Notes on a minibinder for a nucleotidyltransferase family protein

The target was a nucleotidyltransferase family protein from Enterococcus innesii, possibly only one domain of it, and the binder was a small helical protein.

Target sequence: MMYTLTEIKQIVLPIAKKYGVAEMYLFGSYARGEADEQSDLDFAVKEDASGYLIDHYFSFVEELETAFQKEIDLIFLDSVNESATRFANRFAPRFEKDKVKVA

Starting binder sequence: MDEPELIKEQVEARVAEALANGEFDEAKRILEDALRELAFQISRSSRKSVRERASRAFRELLALRRAVREAQQQ

Here is the predicted structure of the unmutated complex.
């Protein structure tokens, strides 16, 4: 199953609100327009101040996987932007170039 | 990138020290940073065994996070 950006936004918004997501970004092959039917959905999130998202991390991922019928990769935006590791340095520029805000 | 068990052990030690000093906000910050790092490993590690171990460590640190909140309420 493949999704358009419009469809992704429509599915994500109510779920993101339920879990206290302040910002949500698509990245990876879907964000680059290179996805196929086998592609995972890759999201980065910034939580609100409640801490609800961290407490319910696995439920949030599961609800997204159910809604999309696809595997979901989910990372926290702060772990990308605040890390000084060599890995984060290689990942962060690609992420910033590719990211598409979806909520 | 540290192994999930090492992250958990270091966080447990740092949280215990923060709690001994009455520093609940610091304990919570230490846990949140670790939980975000483990979430990154769950999603982005190329090795399935690492993703599974990161998942286990995440759940264990969630339990510690709840314990810290409960301790602050007393």

The structures and the rankings were all computed, not measured: each effect on binding was judged from how well a structure prediction model rated the interface.

The first variant carried the mutation F58→Y in the binder's third helix. In the starting design, the binder's F58 lay against two aromatic residues on a target helix, Y57 and the target's own F58. The mutation kept the ring and added a hydroxyl group. The variant ranked far lower than the starting design, which remained the running best. The model settled on no reliable placement for Y58 against the target, so the contacts could not explain the drop.

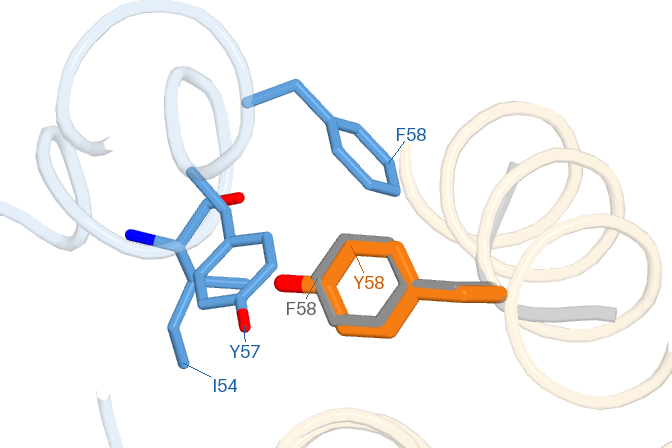
Close-up of F58→Y laid onto the earlier design's pose, with the old side chain in gray, the new one in orange and the target's I54, Y57 and F58 in blue. Each close-up shows one of several predicted models, with close polar atoms joined by dashes; the text follows the consensus of the predictions, so the two can differ.

The next mutation was R36→F, in the binder's second helix. R36 had formed a salt bridge with the target's E47, on a strand, and had also touched F76 and D78. Phenylalanine is large too, but has no charge. This variant ranked lower, and the running best stayed as it was. The binder shifted to a different predicted pose, in which F36 touched the target's F58 instead. A likely reason is that phenylalanine could not replace the charge pairing with E47.

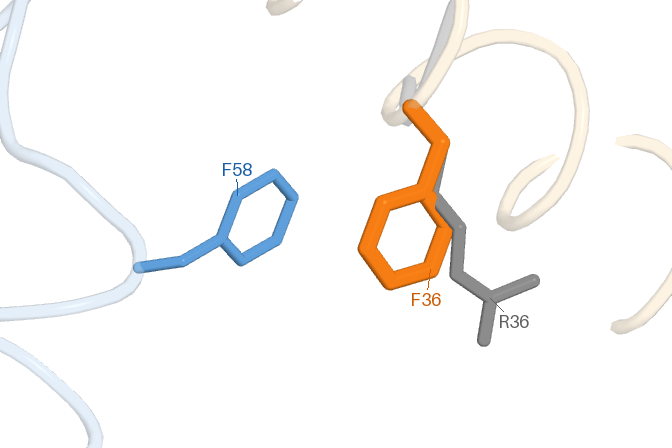
Close-up of R36→F, with the old binder laid onto the new pose and the target's F58 drawn.

R69→N changed a residue in the third helix whose only listed contact was a salt bridge with D55, on a target helix. Asparagine is shorter and neutral. The variant ranked level with the running best, so the mutation was not carried forward. N69 had no lasting contact with the target. The binder's R65 also paired with D55 in the starting design, which may have made the charge at position 69 dispensable.

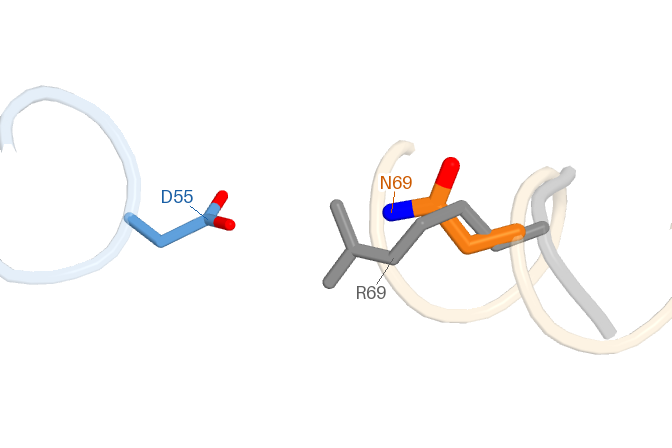
Close-up of R69→N beside the target's D55.

In the second helix, S43→Y replaced a small residue with a bulky aromatic one. S43 had touched the target's D73, and its side chain had hydrogen-bonded to the backbone of L74; both target residues sit on a strand. The variant ranked lower than the running best, which was kept. The predicted pose changed, and Y43 found no stable partner on the target. Tyrosine was probably too large for the space that serine had occupied.

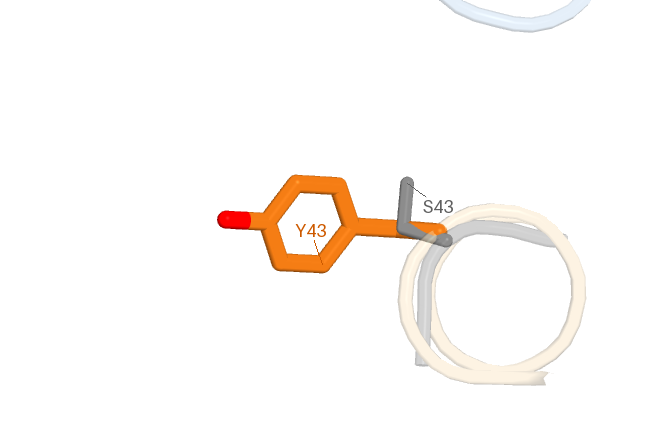
Close-up of S43→Y, with the old binder laid onto the new pose and no target residue near enough to be drawn.

Another variant combined A39→K in the second helix with L62→P in the third. A39 had rested against the target's Y57 and F76, while L62 had touched I54. The pair ranked far lower, and neither mutation was kept. In the altered pose, K39 touched D55 and the target's F58, and its side chain hydrogen-bonded to the backbone of D55. P62 touched F76. Proline often disrupts helices, which may have contributed, but the two mutations were made together and their effects could not be separated.

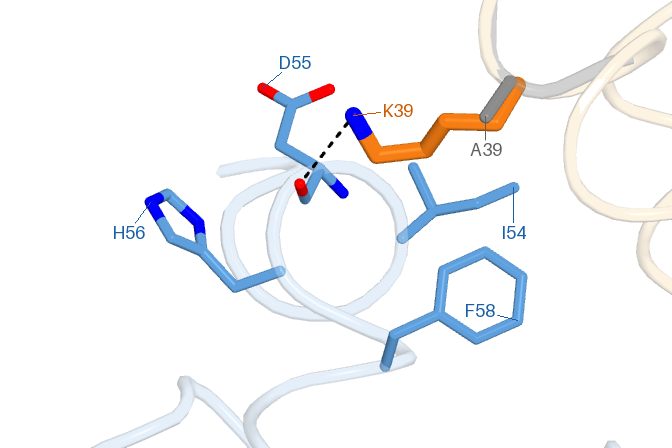
Close-up of A39→K, with the old binder laid onto the new pose and the target's I54, D55, H56 and F58 drawn.

S43→D and R44→M were then made together on the second helix. S43 had its contact with D73 and its hydrogen bond to the backbone of L74. Its neighbor R44 had formed salt bridges with D42 and D73 and had lain against I75, all on target strands. The double variant ranked lower, leaving the running best in place. The pose moved, D43 came close to the target's D55, and M44 had no stable contact. The new negative charge near an acidic residue and the lost positive charge were both plausible causes, and the variant did not tell them apart.

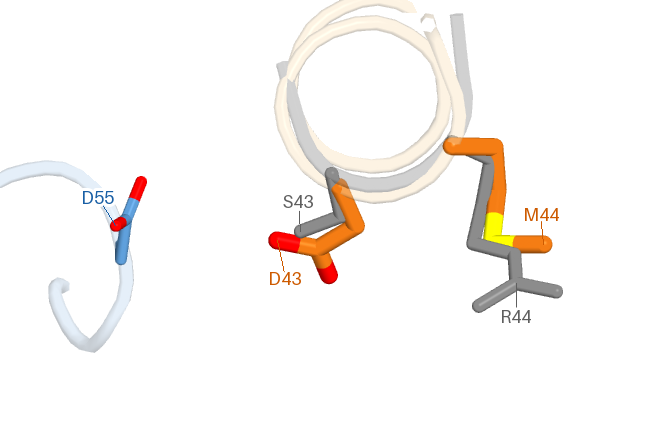
Close-up of R44→M and S43→D, with the old binder laid onto the new pose and the target's D55 drawn.

The mutation R44→H tested the same position alone. R44 again started with its salt bridges to D42 and D73 and its contact with I75. Histidine is smaller and mostly uncharged at neutral pH. The variant ranked far lower and was set aside. The binder took up a different predicted pose, where H44 had no steady contact with the target. Histidine was probably a poor stand-in for arginine's full positive charge beside two acids.

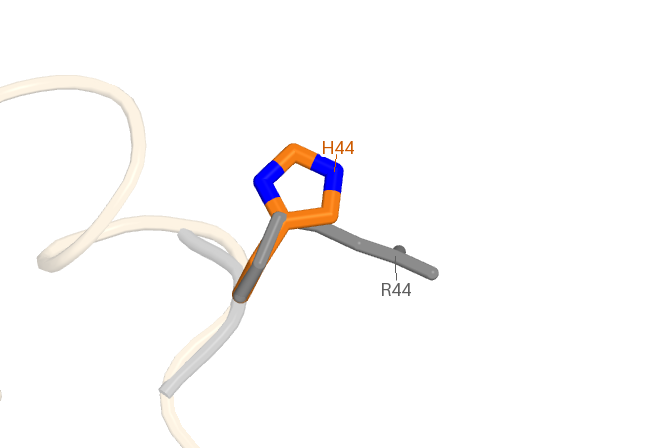
Close-up of R44→H, with the old binder laid onto the new pose and no target residue near enough to be drawn.

R44→W put a large aromatic side chain at that position, giving up the charge that had paired with D42 and D73 while offering a broad surface to I75. The variant ranked about even with the running best, so R44 stayed. W44 touched F27, D42, D73, I75 and F91 of the target, and the binder's R36 gained a salt bridge with D78. Wide contact with the nearby aromatic and aliphatic residues may have made up for the lost charge.

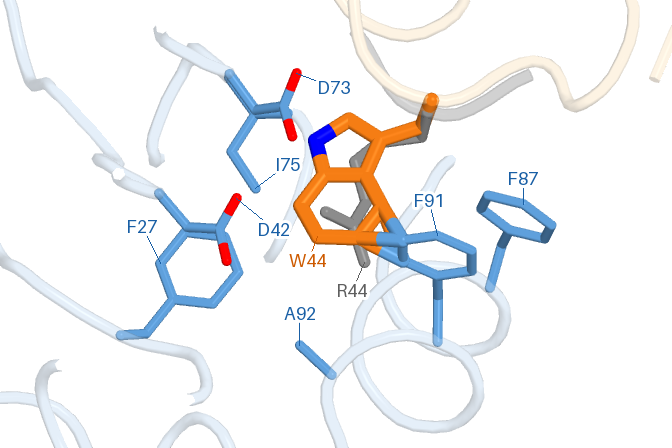
Close-up of R44→W among the target's F27, D42, D73, I75, F87, F91 and A92.

R65→T shortened a residue in the third helix and removed its charge. R65 had touched the target's I54 and formed a salt bridge with D55. The variant ranked far lower than the running best, and the mutation was dropped. T65 made no steady contact with the target. Nearby, the binder's L62 came to touch D55, and the side chain of R66 hydrogen-bonded to the backbone of D55. Those gains evidently did not compensate, probably because threonine could not restore the charge pairing.

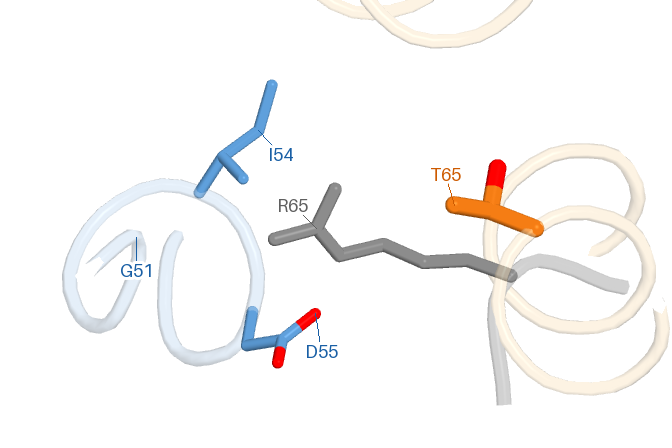
Close-up of R65→T near the target's G51, I54 and D55.

E32→V lay in the second helix, where the acidic E32 had rested against the target's I54. The mutation exchanged a charged side chain for a smaller hydrophobic one. This variant ranked higher, and V32 was carried forward in a new running best. V32 still touched I54, and the binder's R36 now had a salt bridge with D78 in addition to the one with E47. The likeliest reason is that valine suits a greasy isoleucine better than glutamate does.

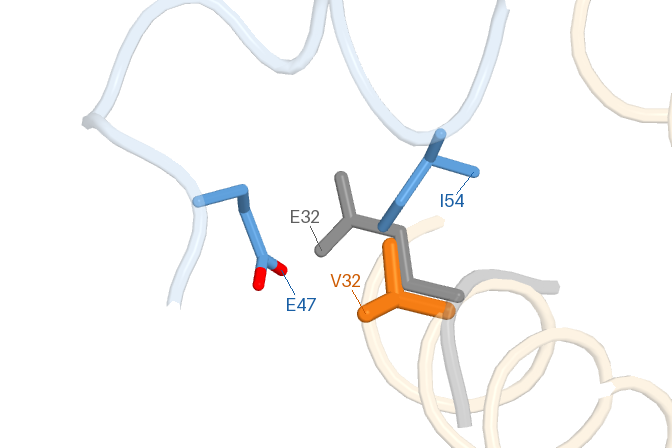
Close-up of E32→V with the target's E47 and I54.

With V32 in place, F58→A cut the binder's F58 down to a small side chain. The phenylalanine had touched Y57 and F58 of the target. The variant ranked lower, so the binder kept its F58. A58 touched only the target's F58. Around it, V32 and L62 lost I54 and S55 lost the target's F58, while L62 gained contact with that residue and the backbone of R36 hydrogen-bonded to S79. Alanine probably offered too little surface to the target's aromatic pair.

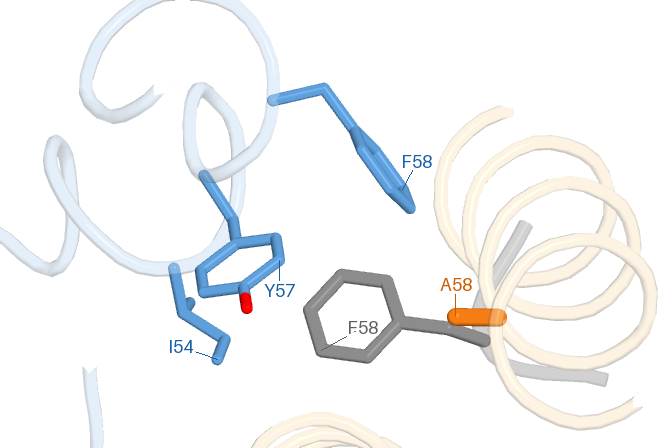
Close-up of F58→A with the target's I54, Y57 and F58.

F40→M replaced an aromatic residue in the second helix with a flexible, unbranched one. In the running best, F40 touched the target's I75, F87 and F91. The variant ranked lower and was not kept. M40 held on to I75 and F87 but lost F91, and the binder's M1 lost its own contact with F87. Methionine is hydrophobic too, so the loss of the aromatic ring beside the target's phenylalanines is a reasonable explanation.

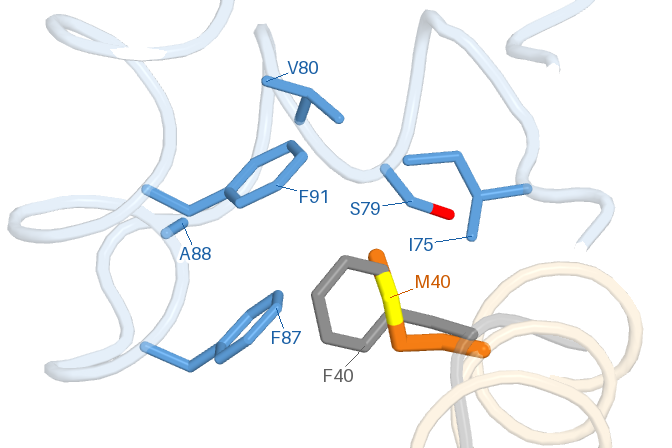
Close-up of F40→M with the target's I75, S79, V80, F87, A88 and F91.

R44→S removed both the charge and most of the length of R44, which still had its salt bridges with D42 and D73 and its contact with I75. The variant ranked lower, and R44 remained in the running best. S44 had no steady contact with the target. M1 also lost F87, and V32 and L62 both lost I54. Serine was probably too short and too neutral to replace either the charge pairing or the contact with I75.

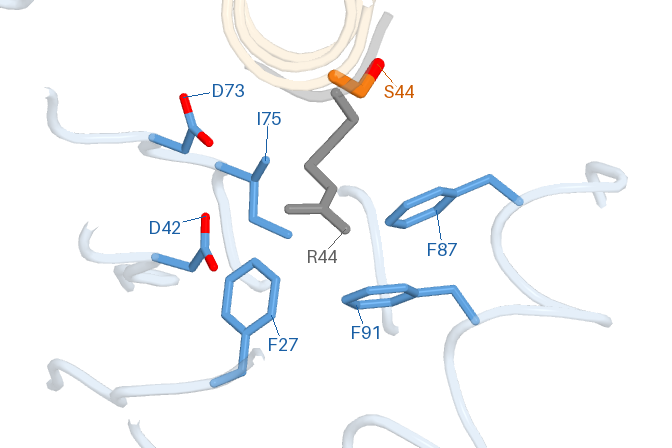
Close-up of R44→S with the target's F27, D42, D73, I75, F87 and F91.

A39→M and R65→K came together in one variant. A39 had touched Y57 and F76, and R65 had formed a salt bridge with D55. One mutation enlarged a small hydrophobic residue; the other kept the positive charge but changed its shape. The pair ranked far lower, and both were discarded. In a different predicted pose, M39 touched the target's F58, and K65 had no lasting contact. The added bulk of methionine might have pushed the helix away, but the variant could not show which mutation did the harm.

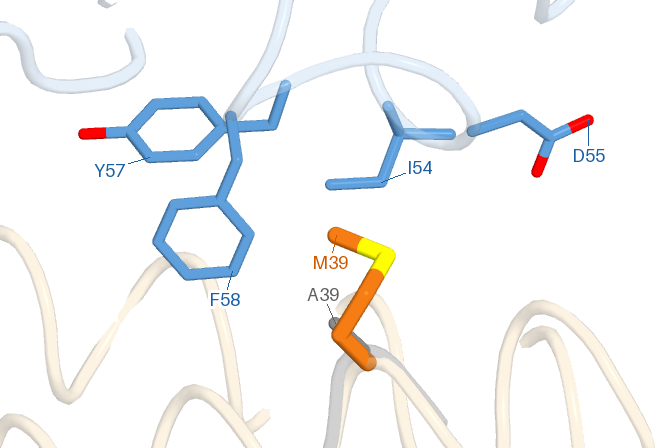
Close-up of A39→M, with the old binder laid onto the new pose and the target's I54, D55, Y57 and F58 drawn.

F40→L and I42→R were also paired. F40 had its contacts with I75, F87 and F91, while I42 had touched the target's F58. Leucine is hydrophobic but not aromatic, and arginine brought a charge to a greasy position. The variant ranked far lower, and the running best was unchanged. L40 kept I75 and F87 but not F91. R42 touched Y57 instead of the target's F58, and V32 and L62 lost I54. Placing a charge among aromatic residues may have been costly, though the loss of the ring at position 40 could have contributed too.

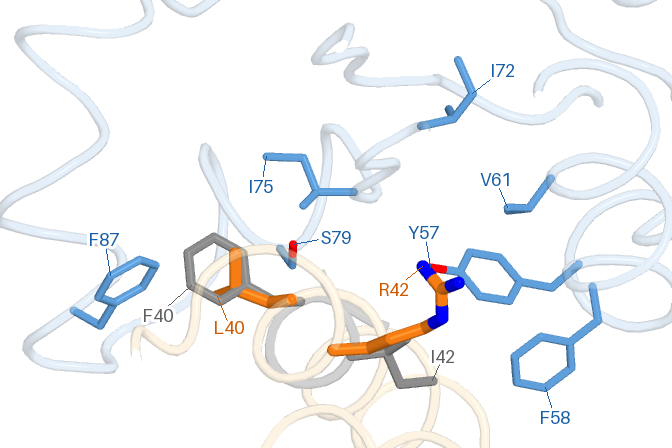
Close-up of F40→L and I42→R with the target's Y57, F58, V61, I72, I75, S79 and F87.

L35→I was a subtle mutation in the second helix. L35 had touched the target's I54, and isoleucine has the same number of atoms in a different branched shape. The variant ranked lower, so leucine stayed. I35 still touched I54, and R65 gained a contact there, but V32 lost its own. Since size and greasiness hardly changed, the altered shape was the likeliest cause.

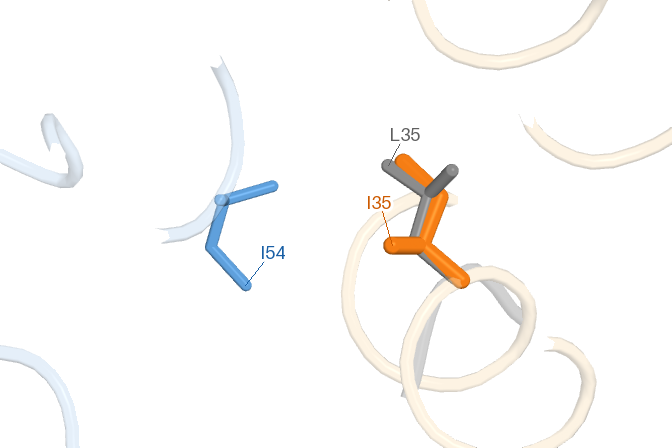
Close-up of L35→I against the target's I54.

R36→K and F58→Y were made together on the running best. R36 had salt bridges with E47 and D78 and touched F76 and D78. The binder's F58 lay against Y57 and F58 of the target. Lysine kept the charge at position 36, and tyrosine kept the ring at position 58. The variant ranked higher and became the running best, carrying both mutations forward along with V32.

K36 kept both salt bridges and its contacts with F76 and D78, and its backbone hydrogen-bonded to S79, although its charge also sat near the target's K46. Y58 still touched the target's Y57 and F58, and its side chain hydrogen-bonded to the backbone of I54. Elsewhere, F40 touched S79, S43 hydrogen-bonded to Y57, and L62 exchanged I54 for D55. The added polar bonds may explain the gain. F58→Y had ranked far lower on the starting design, but that background also lacked V32, so the credit could not be assigned to K36, to Y58 or to their combination.

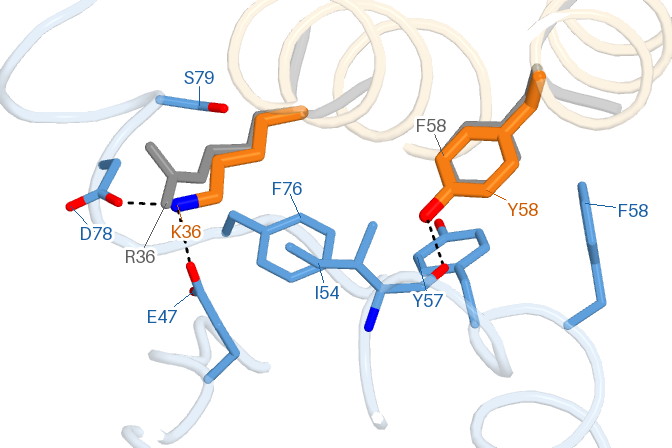
Close-up of R36→K and F58→Y with the target's E47, I54, Y57, F58, F76, D78 and S79.

V32→Y and A39→L enlarged two residues on the second helix. V32 had touched I54, and A39 had touched Y57 and F76. The variant ranked far lower, and neither mutation was retained. Y32 touched E47 and I54 and hydrogen-bonded to E47, while L39 kept the contacts that alanine had made. K36, however, lost its salt bridge with E47 and was no longer near K46, and I42 lost Y57. The bulkier tyrosine may have competed with K36 for E47, but L39 could also have been responsible.

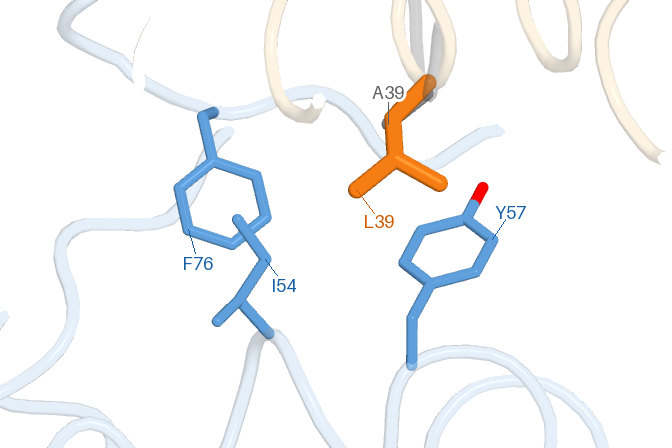
Close-up of A39→L with the target's I54, Y57 and F76.

The best design overall was therefore the one carrying E32→V, R36→K and F58→Y, and it ranked far higher than the starting design.

Final binder sequence: MDEPELIKEQVEARVAEALANGEFDEAKRILVDALKELAFQISRSSRKSVRERASRAYRELLALRRAVREAQQQ

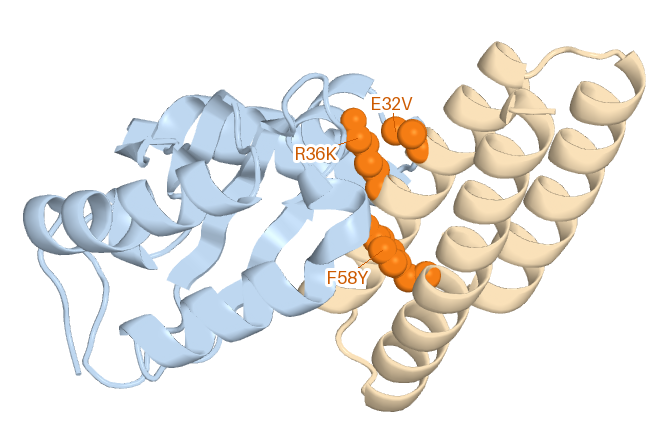
The whole final complex, with the target in pale blue, the binder in pale orange and the side chains that differ from the start shown as orange spheres.

For this target, the predictions favor a binder whose second helix carries most of the interface, with the third helix supporting it. Facing the target's I54, they favor a modest hydrophobic residue at position 32, where valine outranked glutamate, and leucine rather than isoleucine at position 35. At position 40 they favor phenylalanine near I75 and the target's helical phenylalanines; methionine ranked lower, and leucine did too, though alongside another mutation.

Positive charge matters where the target is acidic. Position 36 faces E47 and D78: phenylalanine ranked lower there, while lysine appeared in the best design, though never tested alone. Position 44, near D42 and D73, favors arginine; tryptophan matched it through broad contact, whereas histidine and serine ranked lower. Position 65 favors arginine beside D55, since threonine ranked far lower, and lysine did no better in a paired variant. Position 69 seems more tolerant, as asparagine cost nothing there.

Position 58 needs an aromatic ring against the target's Y57 and F58. Alanine ranked lower, while tyrosine's value seemed to depend on the rest of the design. Small residues look safest at positions 39 and 43: tyrosine at 43 ranked lower on its own, but every larger residue at 39 was tested with a second mutation, so that advice is tentative. The predictions also advise against an acid at 43, a charge at 42 and proline at 62, again with doubt, because each was tried only in combination.